# Mutating a nanobody against a Paenibacillus protein

The target is a dinitrogenase iron-molybdenum cofactor biosynthesis domain-containing protein from Paenibacillus, possibly just one domain of it.

Target sequence: MRIAFASIDGRHIDGHFGLCTAFSIFELKGGRYRWLESRSVAERQDEAEHDCRMETRVQLIGDCTLLFVCSIGGEAEKRLRQEGIMTLKTESEAEIIPQLDRLLSLMKGDAPLWLLQALRRADKNK

Starting nanobody (VHH): QVQLVESGGGLVQAGGSLRLSCAASGRTSNTAAMGWFRQAPGKERESVAAIIVFFGLTHYADSVKGRFTISRDNSKNTVYLQMNSLKPEDTAVYYCAAYLYSFSFSADDVDYWGQGTQVTVSS

Folding the sequences together gives this model.
């Protein structure tokens, strides 16, 4: 299962989905997590092309099933859900690693249905 | 499969405080998020505060930030809304909400609603 974090510094969740310039990607597998890569958003075009900026970011994380951000607009959240990506909003500058630790803790117990659903989507995405 | 019961509403003077409670029963282990909405007369129902159950991550409407605090007691499956520095414009019916599969905090994604509790703030 792959997880995207809107993050510039690779440590904190610090971005609005529509404006963030980078995503930090982690993989949860075999009871552990690992950092995969940082994905930079291409230099934005004219702001009049708002839908292009949203779709670029959706495509950039299209292999993920969870997204952590500080904020996201309703249209973008709906678009991500259509791609099978659940969005979790965090407080400003929340740290990435504690979120991964909590996810691993949930996976060790009886996983809630929303997490089982996310794991099934990850299998379909390969 | 989840039942939500609110309590703690009532009449309070401006500047006062109230604590709302929402007791969840039934199949609560599958709840992804819980929150509070409010609806004033002649207005649409609006999100007030929400909490992601397993992460303890909170979200607040700008109009209540710094005044209201959402919290959860996992051992009792109960969510609280501590409302401080109440204003007349906080007068509304407050609804508890539960989400099974969403963290959007949109009313459209709510799976279960409570019956509501009236909060009235007098000037």

The site includes strand residues F68 and M86 through T90, helix residues such as E77, R81, R102, L103, L106, L113 and W114, and loop residues such as E91 and D110 through P112. Numbering is sequential along each chain, with no antibody scheme. All structures and outcomes here are computed rather than measured.

## Y101F

Q: What does removing the hydroxyl from the binder's Y101 do?

A: Y101F leaves predicted binding about the same and is not kept. Either CDR3 ring lies against target L113, W114 and Q117, suggesting that the hydroxyl adds little.

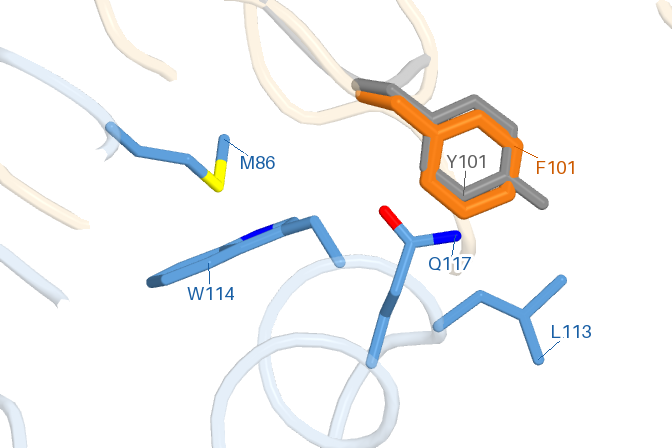
Y101F beside target L113, W114 and Q117, with the old side chain gray, the new one orange and target residues blue. Only one of the repeated predictions is pictured each time, with dashes for its possible hydrogen bonds; the text follows the consensus of the predictions, so the two can differ.

## F55V

Q: What happens with valine at position 55 in CDR2?

A: F55V is predicted to weaken binding, so the starting design stays. The binder's F55 nestles among target F68, L88, R102, L103 and W114, and its backbone hydrogen-bonds to R102. The mutant cannot be placed reliably, but valine is probably too short to fill this largely hydrophobic pocket.

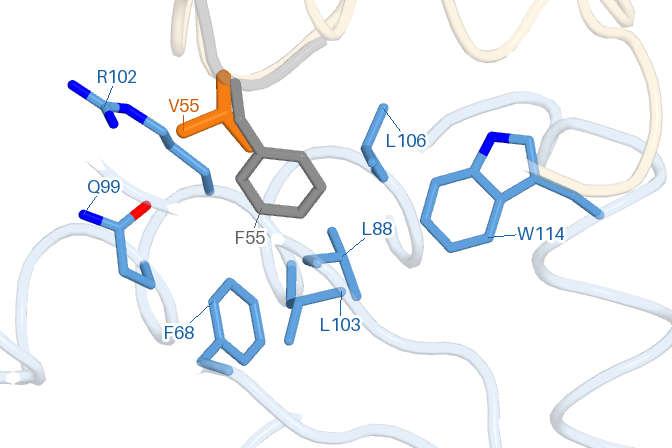
F55V laid onto the earlier pose, near target F68, L88, L103 and W114.

## F54M/F105Q

Q: How do flexible side chains compare with these two rings?

A: F54M/F105Q scores below the starting design and is dropped. The binder's F54 rests against target L106, P112 and W114, and its F105 against K89. The mutant's placement is uncertain, and losing either ring could be responsible.

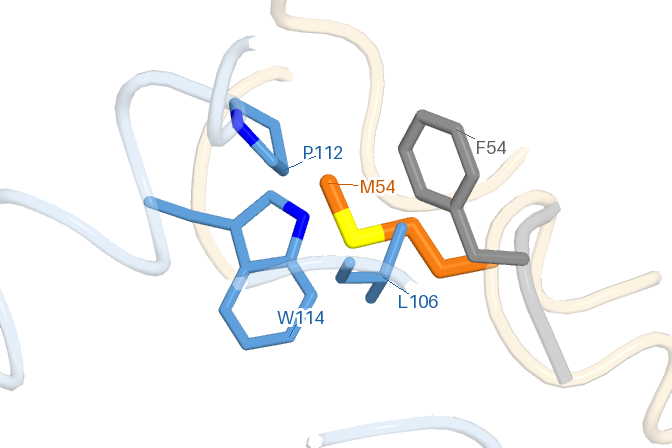
F54M laid onto the earlier pose, near target L106, P112 and W114.

## I52S

Q: What if position 52 in CDR2 becomes small and polar?

A: I52S is expected to enhance affinity and becomes the best design so far. Isoleucine touches target L88, whereas serine has no steady partner. Binder F103, S104 and F105 also lose contacts with target T87, E77 and K89, respectively. These losses do not explain the gain.

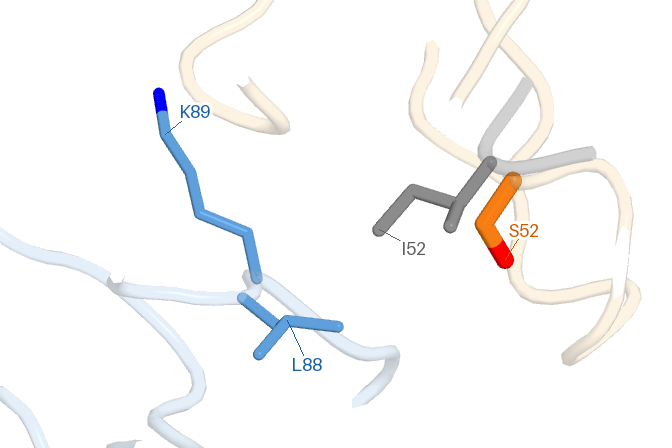
I52S beside target L88 and K89.

## N30D/L100I

Q: What comes of pairing these mutations in CDR1 and CDR3?

A: Computed binding goes up with N30D/L100I, and both are carried forward. Like asparagine, D30 touches target L113 and hydrogen-bonds to its backbone. I100 trades leucine's faint contact with W114 for packing against L113. Elsewhere, binder T58 and Y60 gain backbone hydrogen bonds to target E91, while Y101 loses W114. Neither mutation can be credited alone.

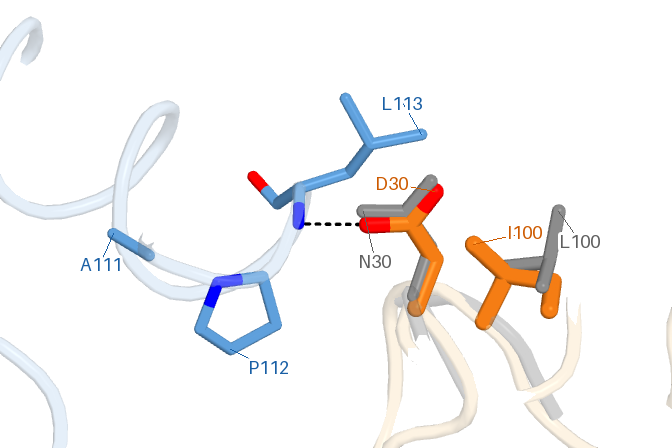
N30D/L100I near target A111, P112 and L113.

## Y101F/F103Y

Q: What if two CDR3 rings swap identities?

A: Y101F/F103Y is predicted to bind far worse, has no dependable pose and is discarded. Before the swap, binder Y101 meets target L113 and Q117, and F103 sits against M86, L88 and W114. Y101F was neutral in the starting design, so suspicion falls on F103Y, whose hydroxyl may suit that nonpolar patch poorly.

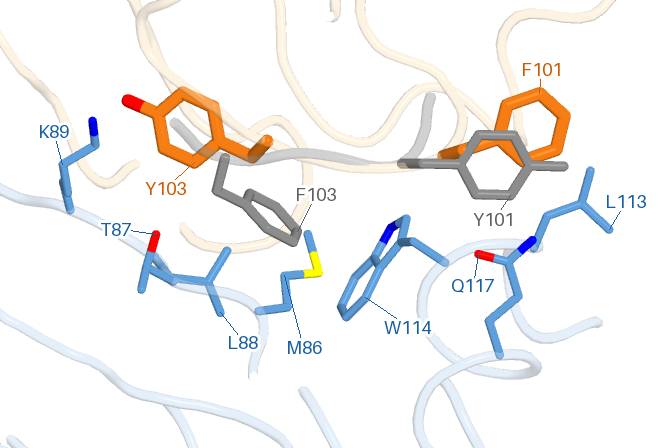
Y101F/F103Y near target M86, L88, L113 and W114.

## H59D/F103Y

Q: How does tyrosine at 103 fare alongside aspartate at 59?

A: H59D/F103Y scores far below the best design so far and is set aside, its placement unresolved. F103Y is again suspect but is not isolated. The binder's H59 grazes target E91, so an aspartate there could add charge repulsion.

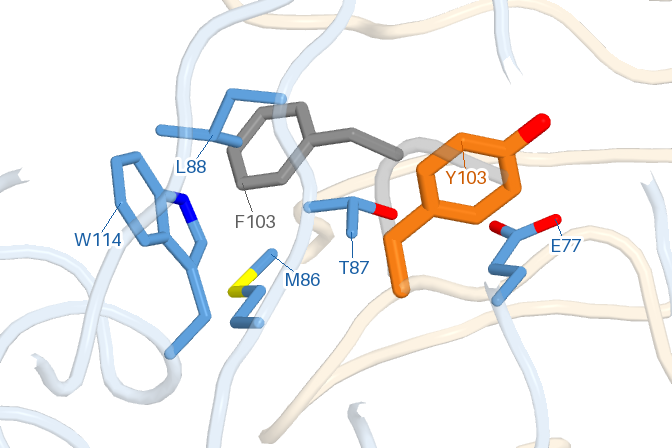
F103Y near target M86, T87, L88 and W114.

## F55L/T58K/F103V

Q: What follows from two aliphatic replacements and a lysine?

A: F55L/T58K/F103V is expected to reduce affinity sharply and is not kept. It removes two binder rings that both touch target L88 and W114, and alters T58, whose backbone hydrogen-bonds to that of E91. Lost hydrophobic packing is a plausible cause, though no trustworthy pose emerges to show it.

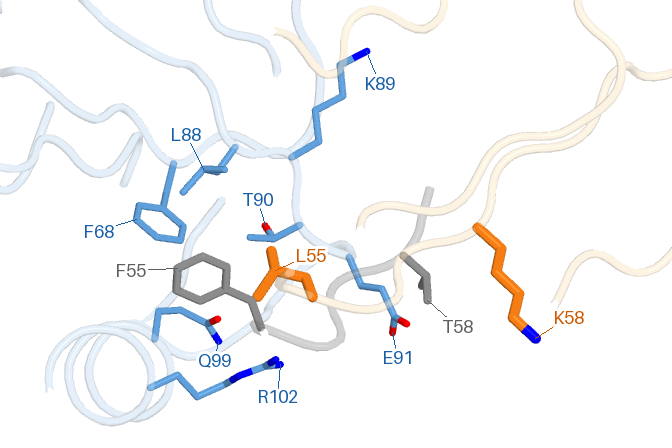
F55L/T58K near target F68, L88, T90 and E91.

## S29F/A33V/Y99E

Q: What do two larger CDR1 residues and an acid in CDR3 do?

A: S29F/A33V/Y99E is predicted to strengthen binding, making it the best design so far. The binder's S29 only brushes target P112, while F29 covers D110, A111 and P112. Positions 33 and 99 have no steady target contact before or after, and binder Y60 loses its hydrogen bond to E91. The new ring is the likeliest contributor, but indirect effects of the other mutations remain possible.

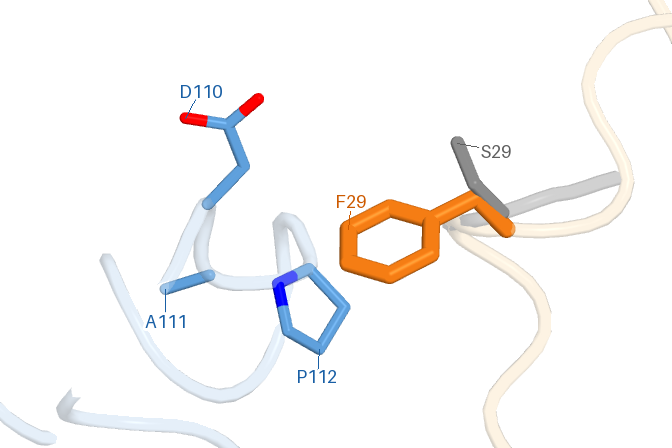
S29F beside target D110, A111 and P112.

## F55Y

Q: What does adding a hydroxyl to the binder's F55 do?

A: Computed binding goes down steeply with F55Y, so phenylalanine stays. Its ring is surrounded by target F68, L88, Q99, R102, L103 and W114. The mutant has no credible pose, but a hydroxyl may crowd the pocket or be buried without a partner. Together with F55V, this suggests that both shape and nonpolar character matter.

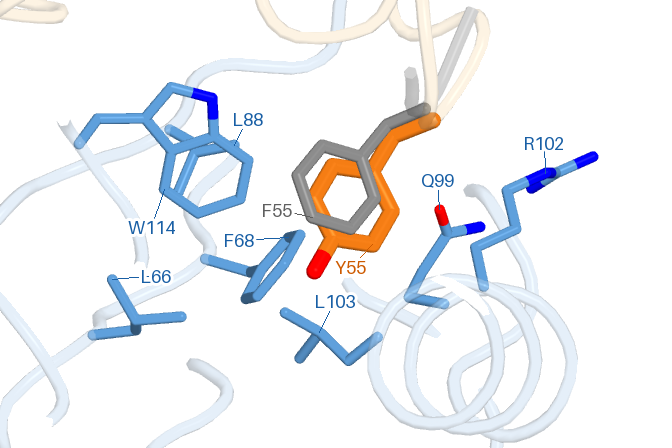
F55Y laid onto the earlier pose, near target L66, F68, L88 and L103.

## F29L/F55I

Q: How do branched side chains fare at 29 and 55?

A: F29L/F55I is predicted to bind much worse and is dropped. It removes the binder's rings from both the target's D110–P112 loop and the pocket by F68, leaving the pose uncertain. The earlier results at 55 make isoleucine a likely cause, while the effect of F29L is unknown.

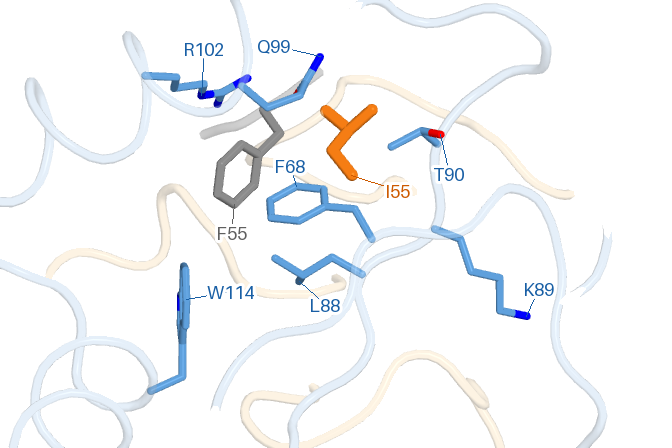
F55I near target F68, L88, R102 and W114.

## T31I/D109L

Q: What if two polar binder residues become hydrophobic?

A: T31I/D109L scores above the best design so far and replaces it. Position 31 only skims target W114 either way. L109 gives up aspartate's salt bridge with target R81 and leans against that arginine instead. Binder S104 gains hydrogen bonds to E77 and R81 and loses its backbone bond to K89. This rearrangement may outweigh the salt bridge, though neither mutation is tested alone.

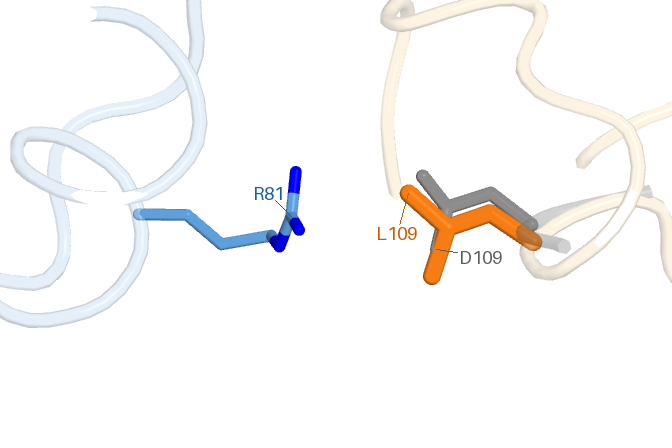
D109L beside target R81.

## F29S/L57F/I100L

Q: What happens when two reversions accompany a ring at 57?

A: F29S/L57F/I100L is predicted to weaken binding and is not adopted. Binder S29 barely reaches target P112, and L100 exchanges L113 for a glancing contact with W114. F57 keeps T90 and Q99 and adds L88, E91 and A94, but loses F68. Around target E91, binder T58 changes its hydrogen bonding, Y60 loses contact and K65 loses a salt bridge. These losses may offset anything the larger ring offers.

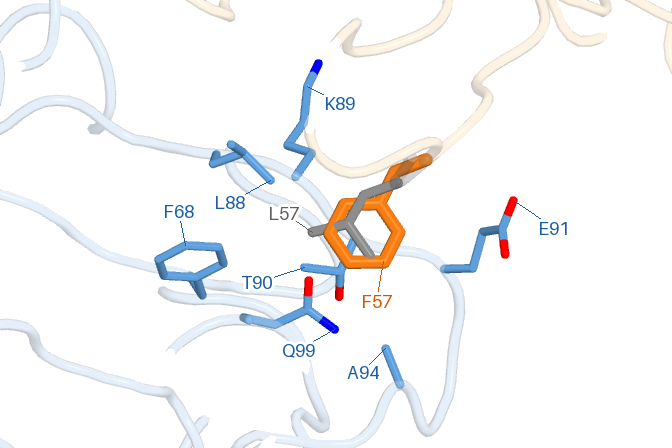
L57F among target F68, L88, T90, E91, A94 and Q99.

## D30F/F55D/L109Q

Q: What does switching polarity at three contact positions do?

A: Computed binding goes down heavily with D30F/F55D/L109Q, which yields no convincing pose and is discarded. The mutations affect binder D30 at target L113, L109 at R81 and F55 in its pocket. Burying a charge at 55 is probably costly, although all three may contribute.

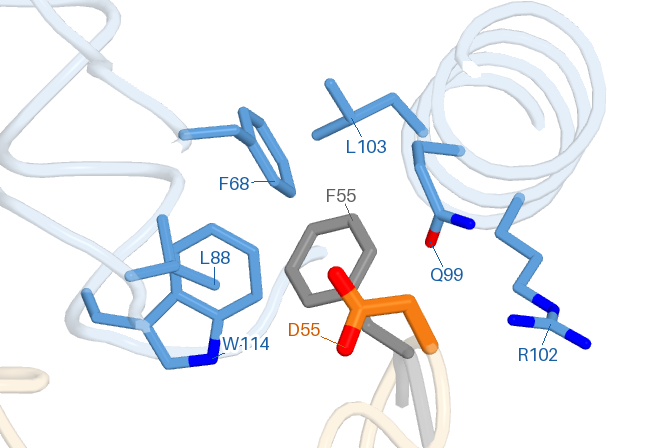
F55D laid onto the earlier pose, near target F68, L88, L103 and W114.

## A32S/F54Y/S104G

Q: What if two hydroxyls are added and one is removed?

A: A32S/F54Y/S104G scores level with the best design so far, which stays. Binder S32 still touches target W114, and Y54 keeps L106, P112 and W114. G104 loses serine's hydrogen bonds to E77 and R81. These positions seem tolerant, though gains and losses could cancel.

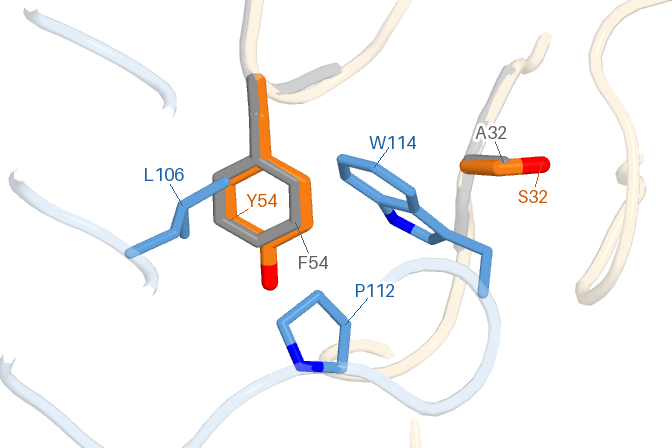
A32S/F54Y beside target L106, P112 and W114.

## The final design

The best design overall carries S29F/N30D/T31I/A33V/I52S/Y99E/L100I/D109L. It is predicted to bind far better than the start, with a confidently modelled interface.

Final sequence: QVQLVESGGGLVQAGGSLRLSCAASGRTFDIAVMGWFRQAPGKERESVAAISVFFGLTHYADSVKGRFTISRDNSKNTVYLQMNSLKPEDTAVYYCAAEIYSFSFSADLVDYWGQGTQVTVSS

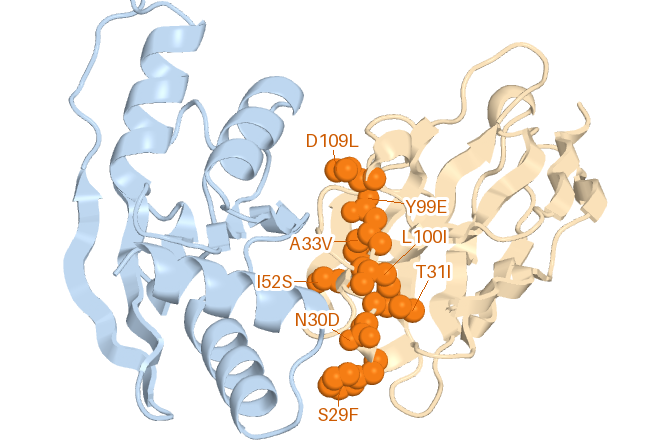
The final complex, with the target pale blue, the binder pale orange and side chains that differ from the start as orange spheres.

## What this target wants

The predictions favor a hydrophobic center around target F68, L88 and W114. Phenylalanine at binder position 55 has the clearest support. Phenylalanine at 103 also looks important, though it is only ever mutated in combination. Either phenylalanine or tyrosine appears acceptable at 54 and 101, and serine is favored over isoleucine at 52.

At the edges, the favored combinations place binder F29 against the target's D110–P112 loop, D30 and I100 at L113, and L109 against R81. Binder T58, Y60 and K65 engage target E91, while the hydrogen bonds from S104 may be dispensable.

The predictions argue against smaller, hydroxyl-bearing or charged replacements at 55, and suggest avoiding tyrosine or valine at 103.